Side-chain replacements in an antibody against a VbhA domain protein

The antibody Fv covered a largely helical surface of its target, an antitoxin VbhA domain-containing protein from Rathayibacter, where leucines and isoleucines lay among arginines and acidic residues. Every structure and every effect on binding described here came from computation, not from an experiment.

Target sequence: MASSSRRWHVGAIVARVRASSAISASGLDTAARAARKLDVLRIADLVDAGRLTSEQAVEQFLRIVDEVSAGPSTSPNPILNG

Starting design: VH: EVQLVQSGAEVKKPGESLKISCKGSGYTGIINIIGWVRQMPGKGLEWMGDIMLNYGNTTYSEKFKVQVTISADKSISTAYLQWSSLKASDTAMYYCARDDPRLFDGPGWIFAYWGQGTLVTVSS VL: DIVMTQTPLSLSVTPGQPASISCRSSQSLLHGKYGTQLHWYLQKPGQSPQLLIYKVSNRYSGVPDRFSGSGSGTDFTLKISRVEAEDVGVYYCSQSGPFSTTFGQGTKVEIK

Structure prediction before any mutation:
């Protein structure tokens, strides 16, 4: 939708890609990786719906990057406890 | 374990203010949301609105947006439902609820976890 | 607002027999690749609601397989293949969207 595309500034698009890439490259097992991919989709849906701003989405995407990049000793759900 | 614990029952008179609470724990979702649902005596469920505790973003049902205020204190994982001037018609059970982040991949919320309810009685 | 209409509003069932509840929405509940946002809740007597079925046909954790959901577009059905005493209560269909959540009127299921 045209209004949902206008909610996405470049920084949020870049952060989304970074989060997706970090999940794919992570040492997480299959179930944990799937859970993080659902998190990325959820954040994107909220931006499209206007419930989350691009700035708020960037914060959440970068939190995902940080947590999945910390490796398997990280709590399996630190991002989910937002 | 996800838990939602609501404040206790209230008996109030018309015109009084009231603020009830819903404290969450054990939630693992990246977006920390709590929704409010009203159930009038003998009636069905009515969604009132919700709040993202992370940011204070609220969405209100059109029916309720001028009748109540939804707010939060994220430092204690608590959402609030507030009336500035209660009416007898506000007599109801009020539930808070939240999603299971593993289920939800759409624009709205699937309420998998529910508080125990807060009974509000408004009578002269 | 999306109006959710349930039929019947009350249902009396002999134990061990099937039950069927219909839910109709005033508009399509399909949300692109994320599927149809139609859910079912049960409120047992004196209890908070509990999620039974999400996104038309997915049973939530711990829900017995005698519960099943189906439908598409605007017409949806919840079925209980063999009603048990613990299944009594009020069943609600619900839609979840970006701007609102709405519930049906509820269907009270009783054992006769």

The prefixes H: and L: mark the antibody's heavy and light chains, each numbered sequentially, and unprefixed residues belong to the target. At the start, CDR-H1 lay against Ile43, Leu46 and Ile64, CDR-H2 covered residues from Arg51 to Gln60, CDR-H3 met Arg42, and the light chain reached Asp45 and Arg51. Each variant was compared with the parent sequence, the best design up to that point.

H:G106E/P107Y, in CDR-H3, made predicted binding much weaker. H:Gly106 had lain at the edge of Arg42 and Asp45, and H:Pro107 had rested on Ala49. The variant could not be placed reliably, so its contacts were unknown. Glycine permits unusual backbone angles and proline restricts them, so replacing both may have reshaped the loop.

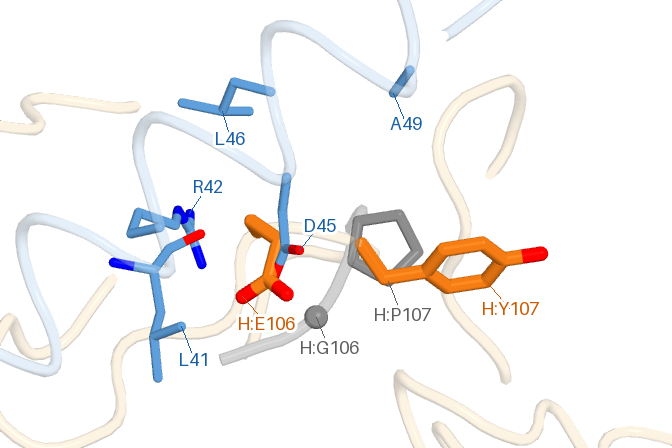
H:G106E/P107Y is overlaid on the parent pose near Arg42, Asp45 and Ala49, with old side chains gray, new ones orange and target residues blue. Here and below, any dashes link polar atoms that lie close in one sampled model; the text goes by what most predictions agree on, which may be fewer bonds.

Combining H:I30G in CDR-H1 with L:Y34I in CDR-L1 gave a predicted loss. H:Ile30 had nestled among Asp39, Ile43, Gln60, Ile64 and Ile79, whereas glycine only grazed Gln60 and Arg63. L:Ile34, having no hydroxyl, lost the tyrosine's hydrogen bond to Asp45 along with most of the packing. Either replacement could have been responsible.

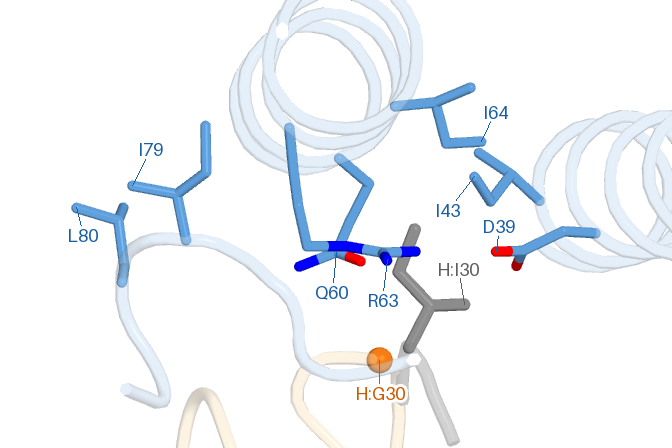
H:I30G is shown with Asp39, Ile43, Gln60, Arg63 and Ile64.

With H:G29S/M52L, predicted binding was far weaker. H:Gly29 in CDR-H1 had made no lasting contact, while H:Met52 in CDR-H2 had lain against Arg51 and Leu52. No dependable pose emerged. Branched leucine may have fitted less well than flexible methionine, although an effect of serine on its loop was also possible.

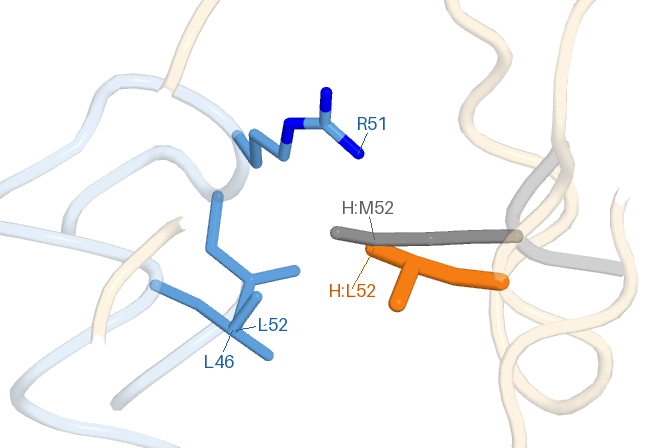
H:M52L is shown beside Leu46, Arg51 and Leu52.

H:G29E/D50P left predicted binding about the same. H:Glu29, like the glycine, found no steady partner. In CDR-H2, the salt bridge from H:Asp50 to Arg51 disappeared, and the proline met Val10 in a different pose. The tie therefore did not show that the bridge was dispensable in the original arrangement, and the parent sequence was kept.

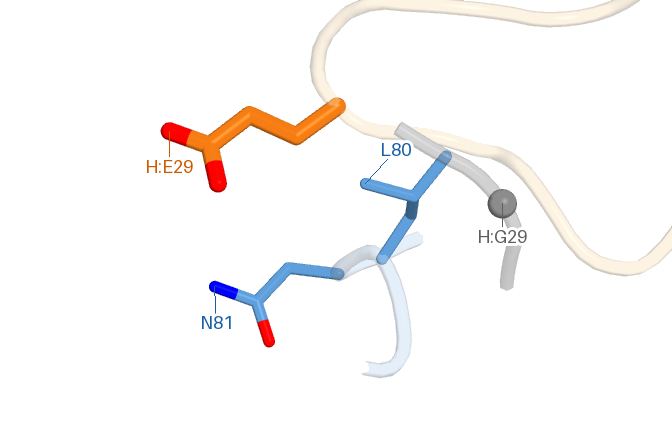
H:G29E appears near Leu80 and Asn81, with the parent overlaid on the new pose.

H:D105N/P107H, in CDR-H3, produced a predicted gain and became the parent sequence. H:Asp105 had skimmed Arg42 and Asp45, while asparagine made no persistent contact, and H:His107 leaned on Ala49 as proline had. These contacts did not explain the gain, though removing a negative charge near Asp45 may have eased repulsion.

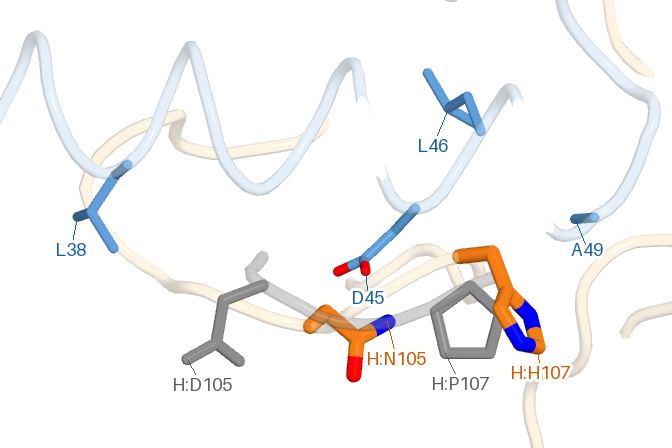
H:D105N/P107H is shown with Leu38, Asp45, Leu46 and Ala49.

Predicted binding weakened with H:I30T/P101D. The smaller, more polar H:Thr30 gave up the isoleucine's contacts with Asp39, Ile43, Arg63 and Ile64. In CDR-H3, H:Pro101 had brushed Leu38, and aspartate merely brushed Arg42. H:His107 also left Ala49. Lost hydrophobic packing plausibly outweighed the contacts gained elsewhere with Gly50 and Arg51.

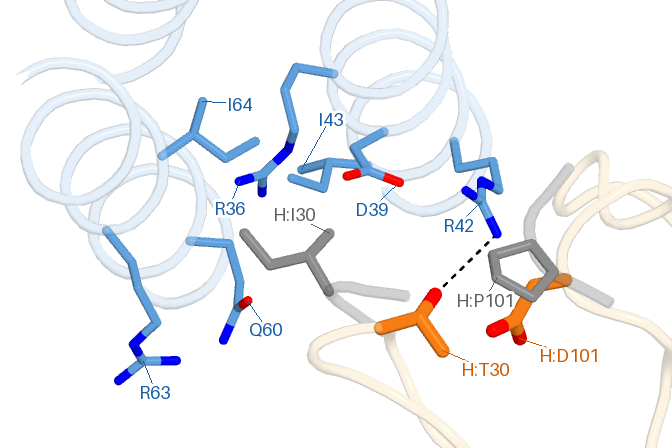
H:I30T/P101D is shown with Asp39, Arg42, Ile43, Arg63 and Ile64.

H:D50Q/N54S, in CDR-H2, brought a large predicted loss. H:Asp50 had paired with Arg51, while H:Asn54 had scarcely reached Gln60, and the variant had no trustworthy pose. Neutral glutamine cannot form a salt bridge, which may have undermined this binding arrangement without offering the alternative seen in the proline variant.

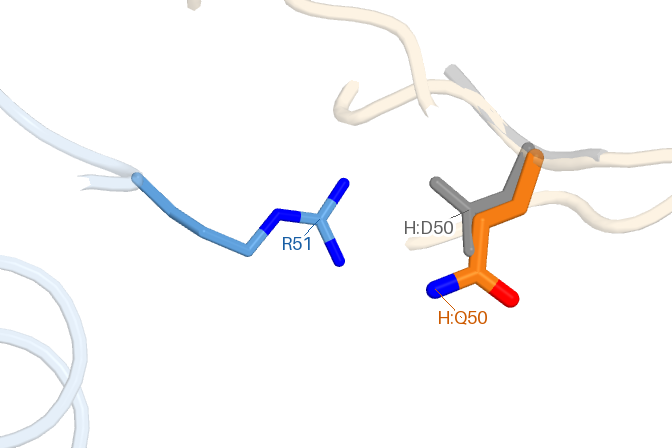
H:D50Q is overlaid on the parent pose beside Arg51.

For H:D50E/Y55G, predicted binding was much weaker. H:Tyr55 had spread over Leu52, Gln56, Glu59 and Gln60, hydrogen bonding to the last two and to the Gln56 backbone. Glycine removed that entire side chain, while H:Glu50 kept the charge that had paired with Arg51 but extended its reach. The variant could not be positioned with confidence, and the two effects could not be separated.

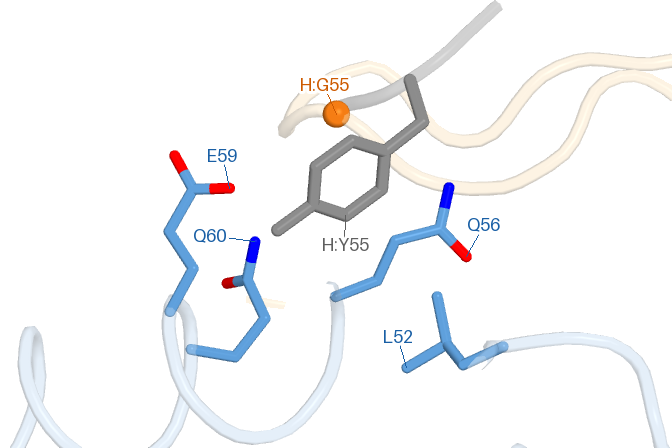
H:Y55G is shown against Leu52, Gln56, Glu59 and Gln60.

H:I31T/G106P made no appreciable difference to predicted binding and was not carried forward. H:Ile31 in CDR-H1 had contacted Ile43, Leu46 and Gln60, but threonine only skirted Leu46. In a shifted pose, H:Pro106 made closer contact than glycine, pressing on Asp45 and Leu46 and bonding through its backbone to Arg51. The salt bridges from H:Asp50 to Arg51 and H:Asp99 to Arg42 broke, so gains and losses apparently cancelled.

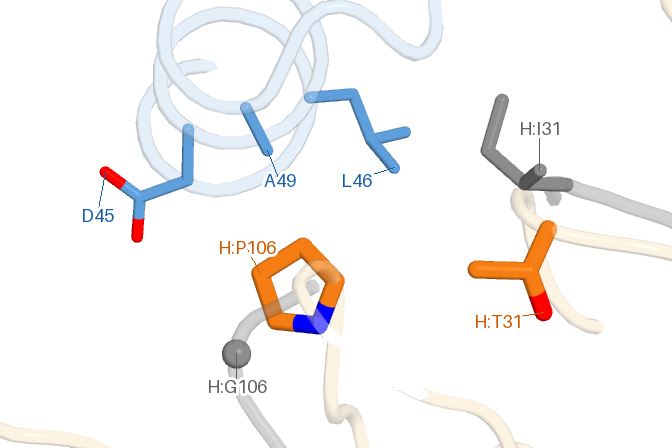
H:I31T/G106P appears with Asp45, Leu46 and Ala49, with the parent overlaid on the new pose.

H:I30W/W109V led to weaker predicted binding. H:Trp30 retained Asp39, Arg63 and Ile64 as neighbours, added Glu67 and hydrogen bonded to Asp39, but both it and H:Ile31 lost Ile43. In CDR-H3, H:Trp109 had lain against Arg42, whereas valine only just reached Arg51. A broad aromatic ring suits arginine's flat charged group, so its removal may have cost more than the new contacts repaid.

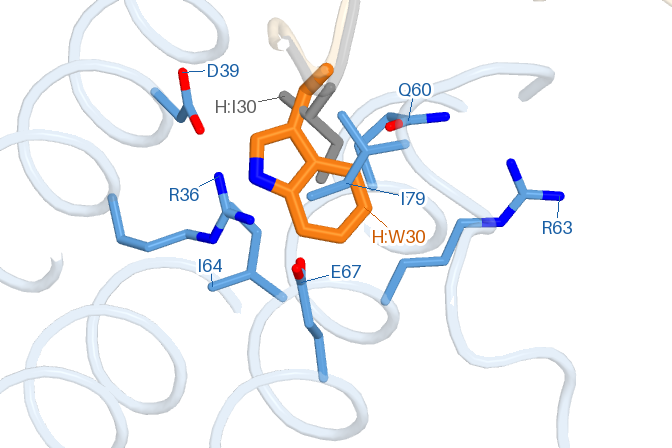
H:I30W is shown among Asp39, Arg63, Ile64 and Glu67.

H:F104Y/H107P strengthened predicted binding and gave the next parent sequence. In CDR-H3, H:Tyr104 preserved the phenylalanine's packing against Leu38 and Leu41 and added contact with Asp45, including a hydrogen bond. The restored H:Pro107 touched Asp45 as well as Ala49, although some CDR-H1 and CDR-H2 contacts lapsed. Tyrosine seemed well suited to a hydrophobic patch bordered by a carboxylate, but its share of the gain was not isolated.

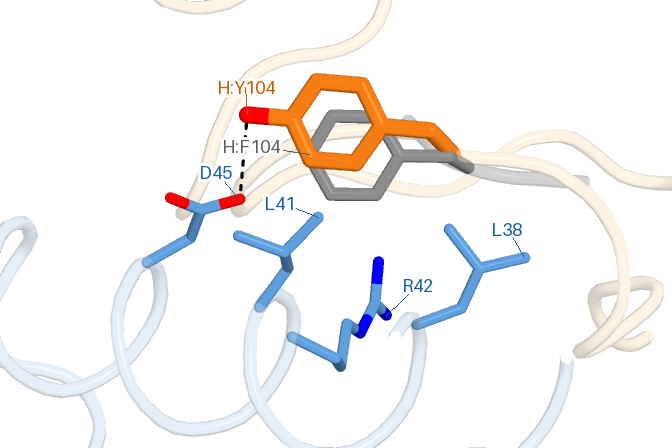
H:F104Y is shown with Leu38, Leu41, Arg42 and Asp45.

L:Y34K/Q37N, in CDR-L1, yielded a predicted gain and was carried forward. In the parent sequence, L:Tyr34 had simply rested on Asp45. Lysine kept that contact and formed salt bridges with Asp45 and Asp48, while L:Lys33 lost its own bridge to Asp48. Elsewhere, H:Asn105 met Arg42 and H:Pro107 lost its packing. Neither L:Gln37 nor L:Asn37 engaged the target steadily, so charge pairing was the likelier explanation, though an indirect contribution from asparagine remained possible.

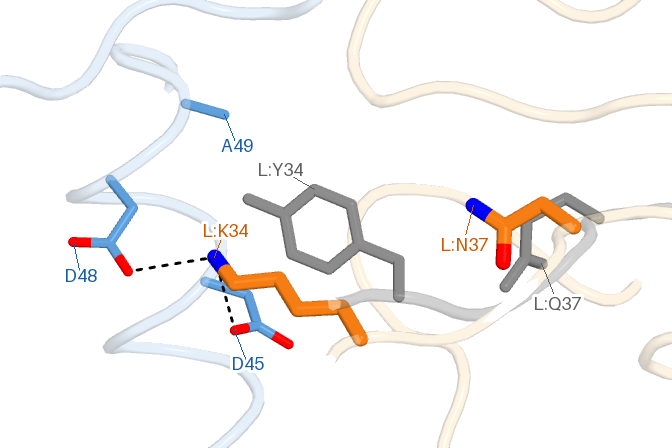
L:Y34K/Q37N is shown near Asp45, Asp48 and Ala49.

Predicted binding fell sharply with H:D99R/G106D. H:Asp99 had no stable target contact in this parent sequence, but arginine there lay against Arg42, bringing two positive charges together. H:Asp106 put a carboxylate at the fringe of Asp45, where glycine had carried no charge, and H:Tyr104 and L:Lys34 both lost packing against Asp45. Repulsion at either site could have contributed.

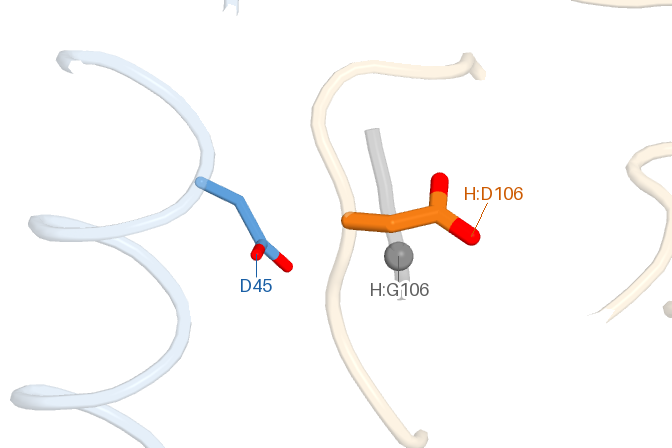
H:G106D is shown beside Asp45.

H:T59V/Y104R caused a large predicted loss. Valine in CDR-H2 still touched Arg51 but lacked the hydroxyl for threonine's hydrogen bond. H:Arg104 abandoned the tyrosine's contacts with Leu38, Leu41 and Asp45 and only grazed Arg42. The pose shifted, and H:Ile30 parted from Arg63 and Ile64. A nearby aspartate was apparently not enough to make a positive charge useful here.

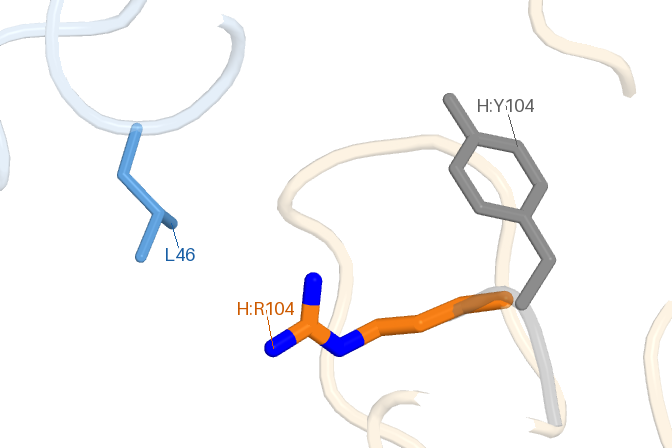
H:Y104R appears with Leu46, with the parent overlaid on the new pose.

Pairing H:I30D with L:P98W made predicted binding far weaker. H:Asp30 lost the isoleucine's packing and its backbone hydrogen bond to Asp39, remaining only marginally near Gln60 and Arg63 as the pose moved. In CDR-L3, L:Trp98 kept the proline's contacts with Ala49 and Arg51 and added Leu46. A charge facing the Ile43 and Ile64 patch seemed the likelier problem, though the bulky tryptophan could also have driven the shift.

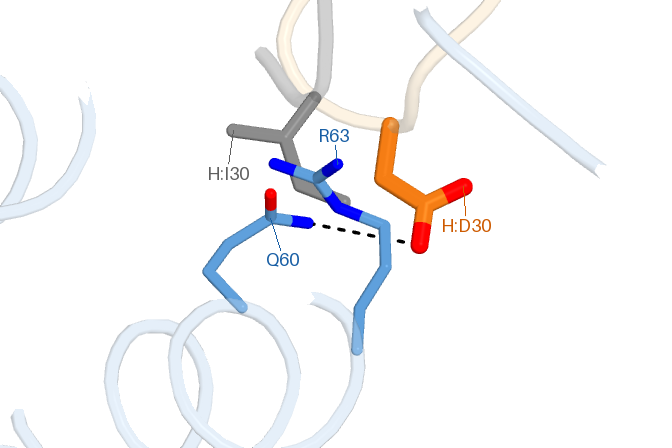
H:I30D appears near Gln60 and Arg63, with the parent overlaid on the new pose.

H:T28F/I30L, in CDR-H1, resulted in much weaker predicted binding. The backbone of H:Thr28 had hydrogen bonded to Arg36, whereas phenylalanine found no regular partner. H:Leu30 touched Asp39, Gln60 and Ile64 but lost Ile43, Arg63 and the backbone bond to Asp39. Since leucine and isoleucine are equal in size, the branching of the side chain or the shape of the loop may have mattered.

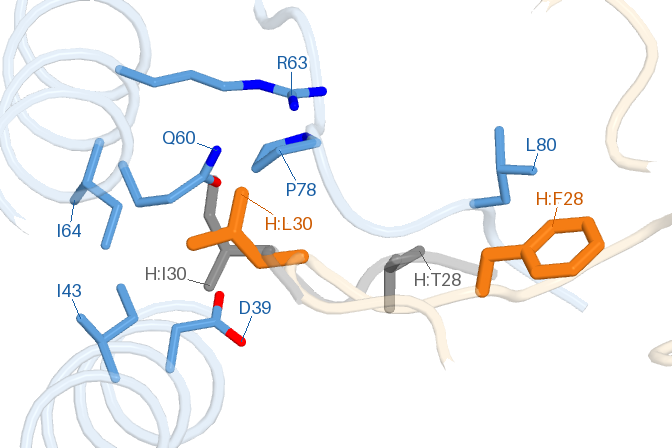
H:T28F/I30L is shown with Asp39, Ile43, Gln60, Arg63 and Ile64.

The best design overall carried H:F104Y/D105N and L:Y34K/Q37N, with H:Pro107 back as it began. Its predicted binding was far stronger than that of the starting design, and its interface was modelled with confidence.

Final design: VH: EVQLVQSGAEVKKPGESLKISCKGSGYTGIINIIGWVRQMPGKGLEWMGDIMLNYGNTTYSEKFKVQVTISADKSISTAYLQWSSLKASDTAMYYCARDDPRLYNGPGWIFAYWGQGTLVTVSS VL: DIVMTQTPLSLSVTPGQPASISCRSSQSLLHGKKGTNLHWYLQKPGQSPQLLIYKVSNRYSGVPDRFSGSGSGTDFTLKISRVEAEDVGVYYCSQSGPFSTTFGQGTKVEIK

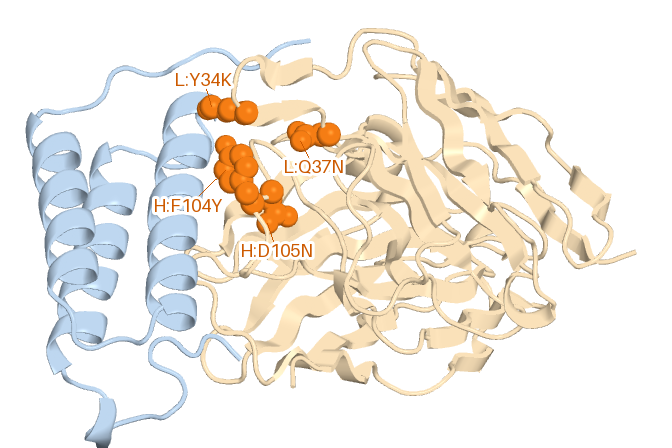
The whole final complex shows the target in pale blue and the binder in pale orange, with side chains that differ from the start as orange spheres.

For this target, the predictions favored surrounding Asp45 with complementary side chains: an aromatic ring with a hydroxyl at H:Tyr104, which also covered Leu38 and Leu41, and a flexible positive charge at L:Lys34, which also reached Asp48. Neutral H:Asn105 accompanied them. They also favored a branched hydrophobic residue at H:Ile30 against Ile43 and Ile64, as every variant that replaced it showed a predicted loss. The rest of the modelled interface relied on aromatic H:Tyr55 over Leu52 and Gln56, H:Trp109 and H:Ile31 against Arg42 and Leu46, H:Met52 on Leu52, and the carboxylate of H:Asp50 and hydroxyl of H:Thr59 holding Arg51.

The predictions argued against shrinking the aromatic residues, removing the polar partners of Arg51, or adding like charges beside Arg42 and Asp45. Because replacements always came in pairs, each of these single-position preferences remained an inference.